Nanobody variants against a Pseudomonas phage tail assembly protein

Target, a Pseudomonas phage tail assembly protein (possibly a single domain): MNQATVKKVPAWLSLSALAAVVTLTRPSNANGVLVETFTLRAPVVREVRAADKASNGDEEQRELMLFAGLAEVGVKDLEGLKLTDYRRVQAAYSHLVPETDYTNEMPSWLSVTTDQAVVTLSCPSEINGVSVDTLALRSPTVGDVRAANRDAAGDAEQRELVLFASLAGAPIADLEGLKLVDFNRLQAGYFRMDQDDGI

Starting nanobody: QLQLVESGGGLVQPGGSLRLSCEASGFTPRIIAMGWYRQAPGKQRELVAFIALFGNKFYADSVKGRFTISRDNAKNTVYLQMNSLRPEDTAIYYCAATAEEDDGLITYWGKGTPVTVSS

Folding the sequences together gives this model.
Amino acid sequence: MNQATVKKVPAWLSLSALAAVVTLTRPSNANGVLVETFTLRAPVVREVRAADKASNGDEEQRELMLFAGLAEVGVKDLEGLKLTDYRRVQAAYSHLVPETDYTNEMPSWLSVTTDQAVVTLSCPSEINGVSVDTLALRSPTVGDVRAANRDAAGDAEQRELVLFASLAGAPIADLEGLKLVDFNRLQAGYFRMDQDDGI
Amino acid sequence: QLQLVESGGGLVQPGGSLRLSCEASGFTPRIIAMGWYRQAPGKQRELVAFIALFGNKFYADSVKGRFTISRDNAKNTVYLQMNSLRPEDTAIYYCAATAEEDDGLITYWGKGTPVTVSS
């Protein structure tokens, strides 16, 4: 008897919009105590940027520093994990920040017109002192792009933050406070809005 | 001038794995995404996967769950781990880099690396 398999979260993972709880295959040290689970917070943009800068381009170190911050443990605690358990932590992060499907169909959280891209956020965020469920990027002008290029002197991530802040009418600090998944939604909207299909 | 150098292609059995690498060199501060396209004989070039700033990863439906894209941010190098390869994955794989130029997005292309999946 064949039944359609519903994709589901592994038994060792408890997932919410704000955190992932990873059950380890064996107890491991964390902050001086033996634990049977690790809990990772969903990252915001500034946490990813901080890890990028602190690791000085070492991708393995960047991941360890990011995960250590999200789990509120030391990098040594992560290095002490059995490799299988570290892979569980990596998988948990991937559930907190899902990959964006790139298809011909518009995602349910994205609406694009010639004038703007409107994104539904995965959770409410504070923008300009107001809790919002959606965020819009207006279509960039040549001037917007040129200004962002000037202001961000060789830092591509800073340039994108400057550009999106201008397009959203929001401070850079508010964009840095978005959940990474929500910033990824803005980025997807930007890519779709900037398409020229020649029609 | 931006240059993209692919490596890692070759011949592999169905169900096998390959890892592609692409290194970007030259002037790169405006690169906002790097990734892979492929072109099978007689078909149009199609997106496989790309990774954007802040680590946002995009996959074509046909490779999701089997292929994994990653990037070494400091080296402007992108990797494509291809698992569970099928004959329909046979194609020339092109590294691509998207840059934000003042008048829009421009895609730069590598020369391609062939991948053959066959008994």

The site was mostly helical, with nonpolar target residues such as V45, L161, F183, Y190 and F191 among charged ones such as R146, E157 and E160, plus a loop from E99 to T103. Numbering is sequential along each chain and follows no antibody scheme. All structures and outcomes here were computed rather than measured, and real binding may differ.

The first step, P29D in CDR1, scored far above the start and became the running best. Proline had only grazed target G154 and A156, whereas aspartate rested against G154. Binder F54 also gained a backbone hydrogen bond to target E157, while some other CDR2 contacts disappeared. The local change was small for such an effect, so releasing proline's backbone constraint may have helped the loops settle.

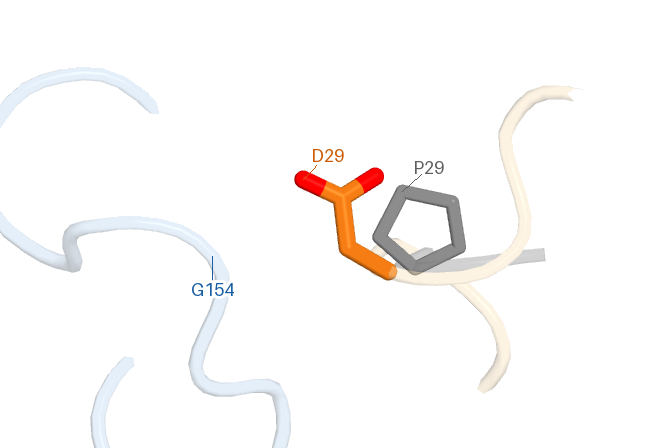
P29D beside target G154, with the old side chain gray, the new one orange and the target blue. The close-ups each come from a single predicted structure, whose polar contacts are dashed; a bond that most other predictions lack is treated as absent in the text.

With L105D in CDR3, predicted affinity fell sharply. Leucine had lain against target Y190, F191 and D194, and the variant could not be placed reliably. A carboxylate probably suited neither the aromatic surface nor the neighboring acid.

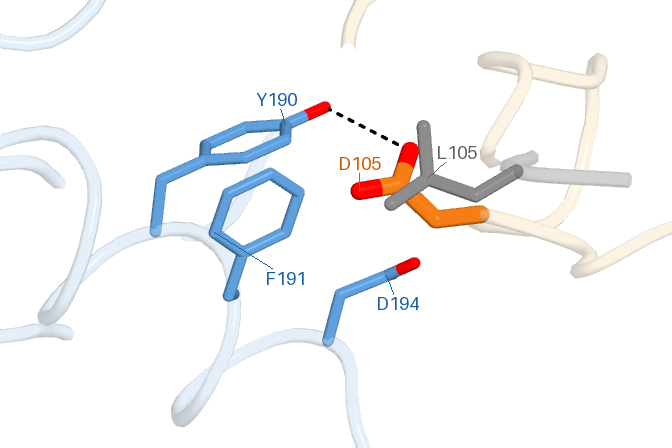
L105D with target Y190, F191 and D194.

F54K in CDR2 scored far below the running best. Phenylalanine had nestled among target V45, R49, E157, L161 and F183, and with lysine no dependable binding arrangement emerged. Burying a charge in place of the ring was the likely cost.

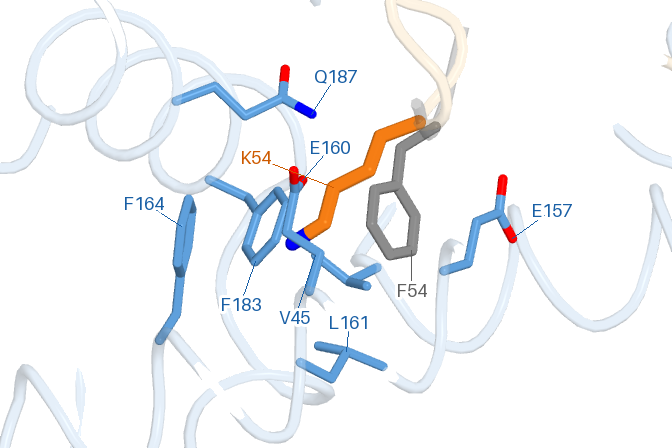
F54K laid onto the earlier design's pose, amid target V45, E157, L161 and F183.

D29P/R30S/D102E, spanning CDR1 and CDR3, underperformed in silico. Proline lost the contact with target G154. Serine hydrogen bonded to target R159 and removed a clash of like charges, but gave up arginine's contact with target N149. Glutamate kept the salt bridge to target R146 without aspartate's hydrogen bond to N149. Given the first step, proline was a plausible contributor.

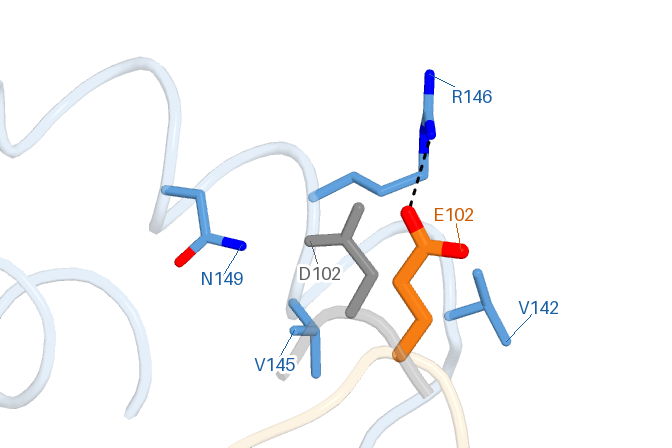
D102E near target V142, V145, R146 and N149.

F58L/E101R/D102S left predicted binding essentially unchanged and was not kept. In CDR2, leucine stayed on the target loop, trading Y102 for E99. In CDR3, position 101 remained peripheral, while serine touched target R146 but lost the salt bridge and the bond to target N149. Either those interactions mattered little or the other changes offset their loss.

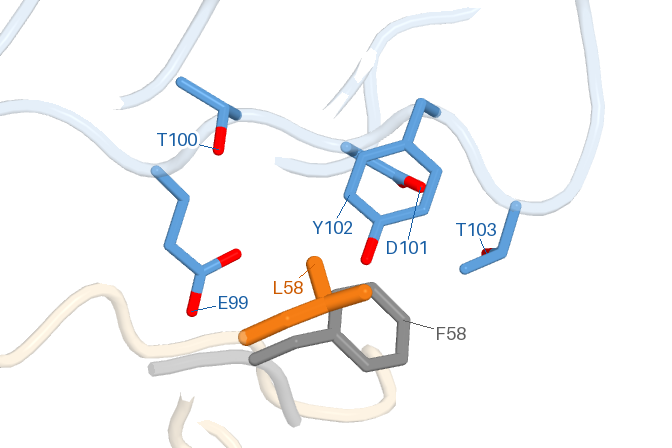
F58L along the target loop from E99 to T103.

The predicted effect of I32Y in CDR1 was strongly negative. Isoleucine had leaned on target F191, whereas tyrosine reached target E160, F164 and Y190, and binder F54 lost its backbone bond to target E157. The larger ring may have disturbed the seating of CDR2.

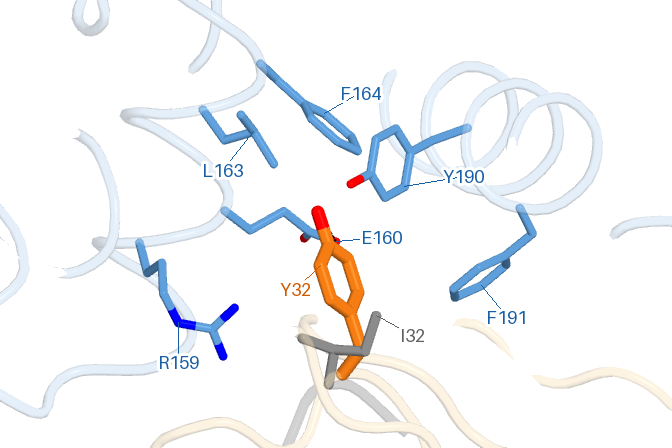
I32Y among target E160, F164, Y190 and F191.

D29R reduced predicted binding. Arginine still touched target G154, but binder R30 left target N149 and the bond from binder F54 to target E157 disappeared. Several contacts reverted to their starting pattern. Extra positive charge near binder R30 and target R159 may have been unfavorable.

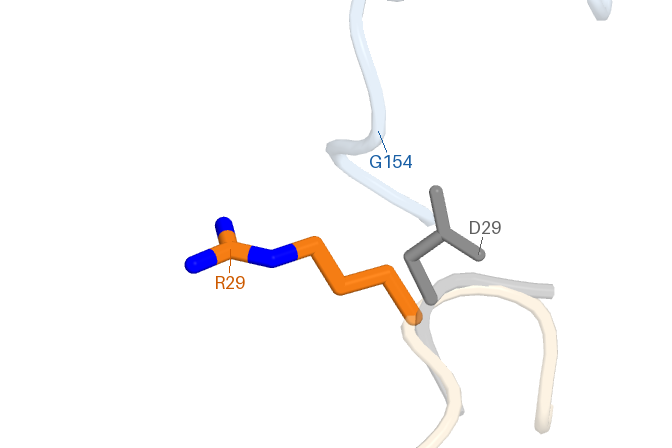
D29R next to target G154.

G55Y in CDR2 outperformed the running best in silico and was carried forward with P29D. Glycine had scarcely reached target R62. Tyrosine lay against target D52, E59 and R62 and hydrogen bonded to D52, while binder framework residue R71 gained a backbone bond to E59. A ring with a polar tip apparently suited this vacant, charged patch.

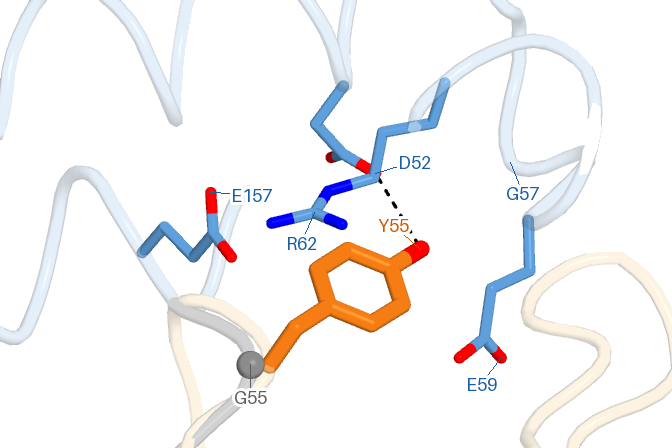
G55Y with target D52, E59 and R62.

Predicted affinity rose with E100Q/E101L/I106K in CDR3, and all three substitutions joined the running best. Glutamine preserved glutamate's contacts with target V145 and Y190, including the hydrogen bond to Y190. Position 101 still only brushed V145, and position 106 had no persistent partner. The contacts did not explain the gain, and no single substitution could be credited.

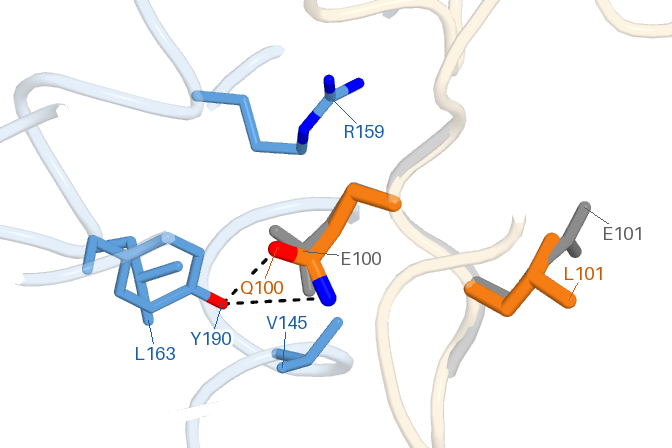
E100Q and E101L near target V145, R159, L163 and Y190.

L53P in CDR2 scored below the new running best. Proline retained leucine's contacts with target A156, E157 and E160 and the backbone bond to target Q187. Among shifts elsewhere, binder F54 lost touch with target E160, suggesting a subtly poorer fit next door.

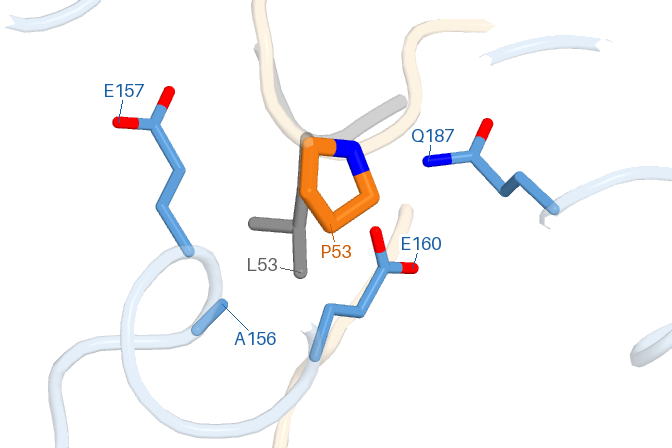
L53P with target A156, E157, E160 and Q187.

A33L in CDR1 scored about level with the running best and was set aside. Alanine had skimmed target F191, and leucine reached target Y102. However, binder I32 left F191 and binder F58 left target Y102 and T103, so the added bulk seemed merely to exchange contacts.

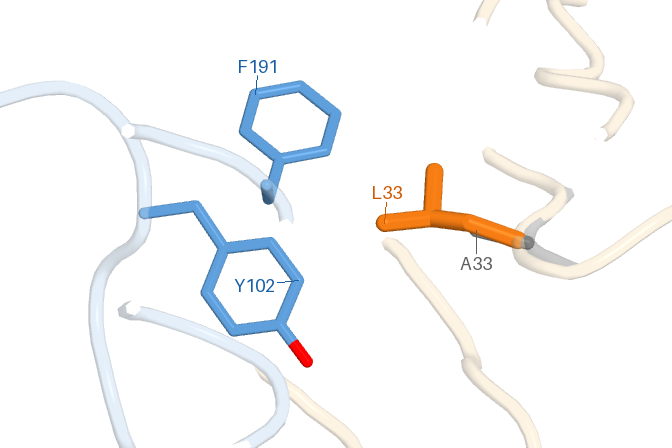
A33L with target Y102 and F191.

For D29Y/R30H/L53M, the predicted effect was negative. Tyrosine spread over target G154, D155, A156 and R159, keeping the backbone bond that aspartate by then made to R159. Histidine lost arginine's backbone bond to that same residue. Methionine reproduced leucine's contacts, but binder F54 lost its bond to target E157. The lost bonds may have outweighed the broader contact, though the substitutions were not separated.

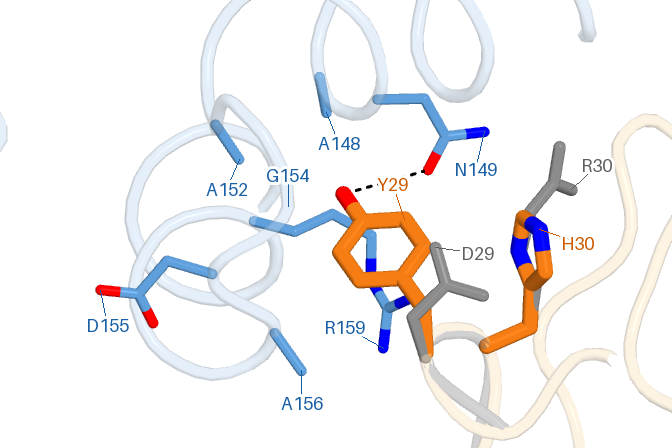
D29Y and R30H near target N149, G154, D155, A156 and R159.

Predicted binding was about the same with N56V in CDR2, so asparagine stayed. It had hydrogen bonded to target Y102, N184 and Q187, whereas valine sat against target L180 and N184. Polar groups must shed water to bond at an interface, which may be why a nonpolar contact served equally well.

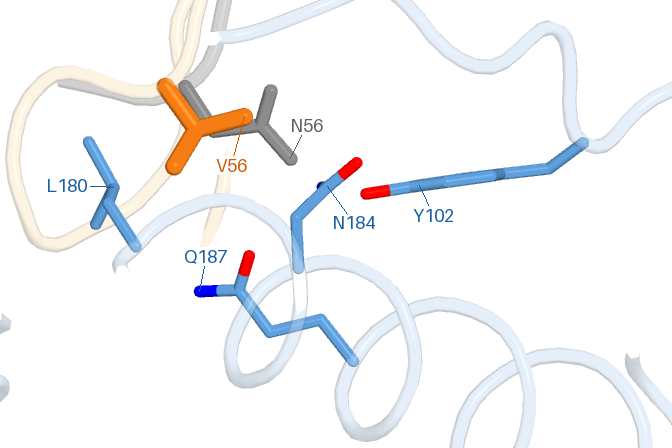
N56V among target Y102, L180, N184 and Q187.

L53S/Q100F/D102F underperformed by a wide margin in silico. Serine replaced leucine's packing and backbone bond with a hydrogen bond to target E160. Binder F100 touched target R159, L163 and Y190 but lacked the hydrogen bond to Y190. Binder F102 moved to target V142, abandoning R146 and N149. Any of these losses could have contributed.

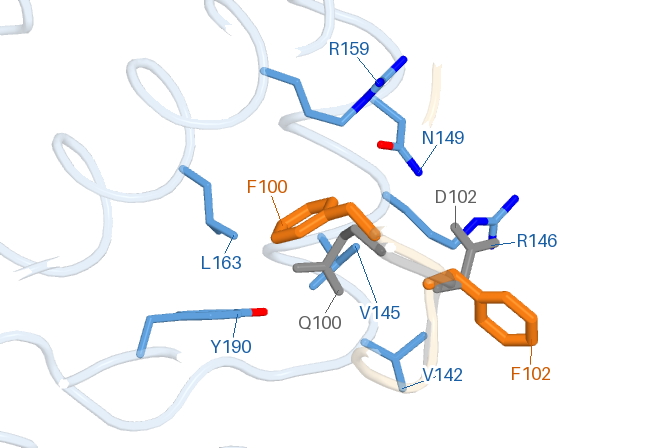
Q100F and D102F with target V142, R146, N149, R159, L163 and Y190.

Predicted affinity fell with L53I. Isoleucine kept the same target partners, but binder F54 lost its bond to target E157 and its contact with E160, and binder F58 left target T103. Branching closer to the backbone may have nudged CDR2 out of place.

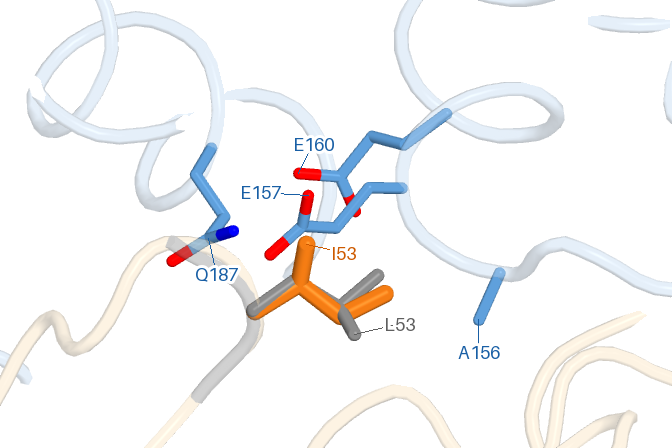
L53I beside target A156, E157, E160 and Q187.

D102E alone had a roughly neutral predicted effect and was not adopted. The salt bridge to target R146 survived and the hydrogen bond to target N149 did not. That bond therefore looked dispensable, and the earlier D29P/R30S/D102E decline more likely arose in CDR1.

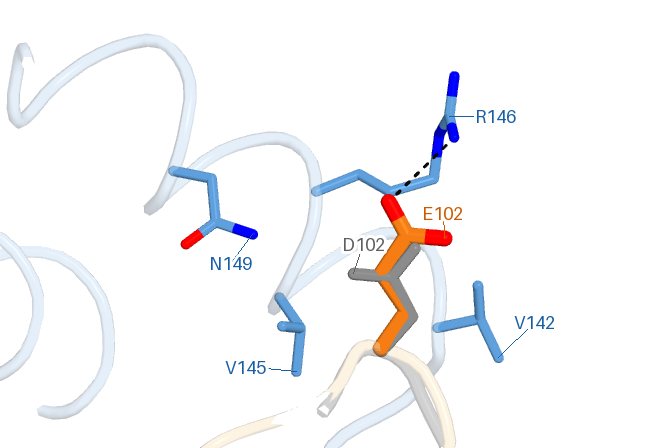
D102E with target V142, V145, R146 and N149.

The best design overall carried P29D/G55Y/E100Q/E101L/I106K and scored far above the start, with a confidently predicted interface. Its sequence: QLQLVESGGGLVQPGGSLRLSCEASGFTDRIIAMGWYRQAPGKQRELVAFIALFYNKFYADSVKGRFTISRDNAKNTVYLQMNSLRPEDTAIYYCAATAQLDDGLKTYWGKGTPVTVSS

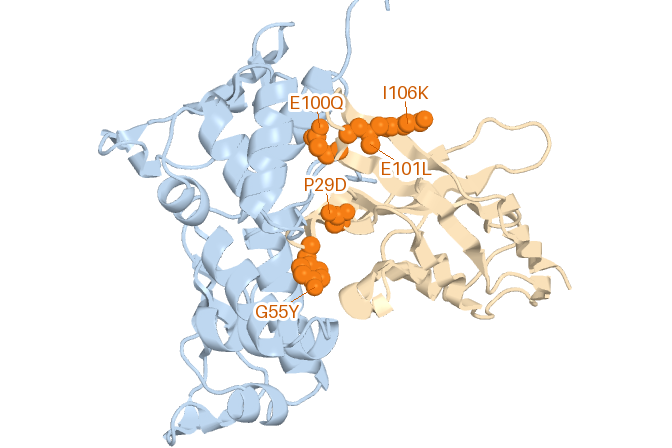
The final complex, with the target pale blue, the binder pale orange and side chains that differ from the start as orange spheres.

Against this target, the predictions favored an interface built on CDR2 and a hydrophobic CDR3 contact. That meant binder F54 among target V45, L161 and F183, leucine beside it at 53, tyrosine at 55 reaching target D52, and binder L105 on target Y190 and F191. In CDR1 they preferred aspartate at 29 to proline or arginine, and isoleucine at 32 to tyrosine. Binder Q100, L101 and K106 were favored as a set.

There was more latitude at binder positions 33 and 56, and at 102, where either acid paired with target R146. The predictions argued against lysine at 54, aspartate at 105, and proline or even isoleucine at 53. They also suggested protecting the backbone bond between binder F54 and target E157, since its loss repeatedly accompanied reduced predicted binding, even when a substituted residue gained contacts of its own.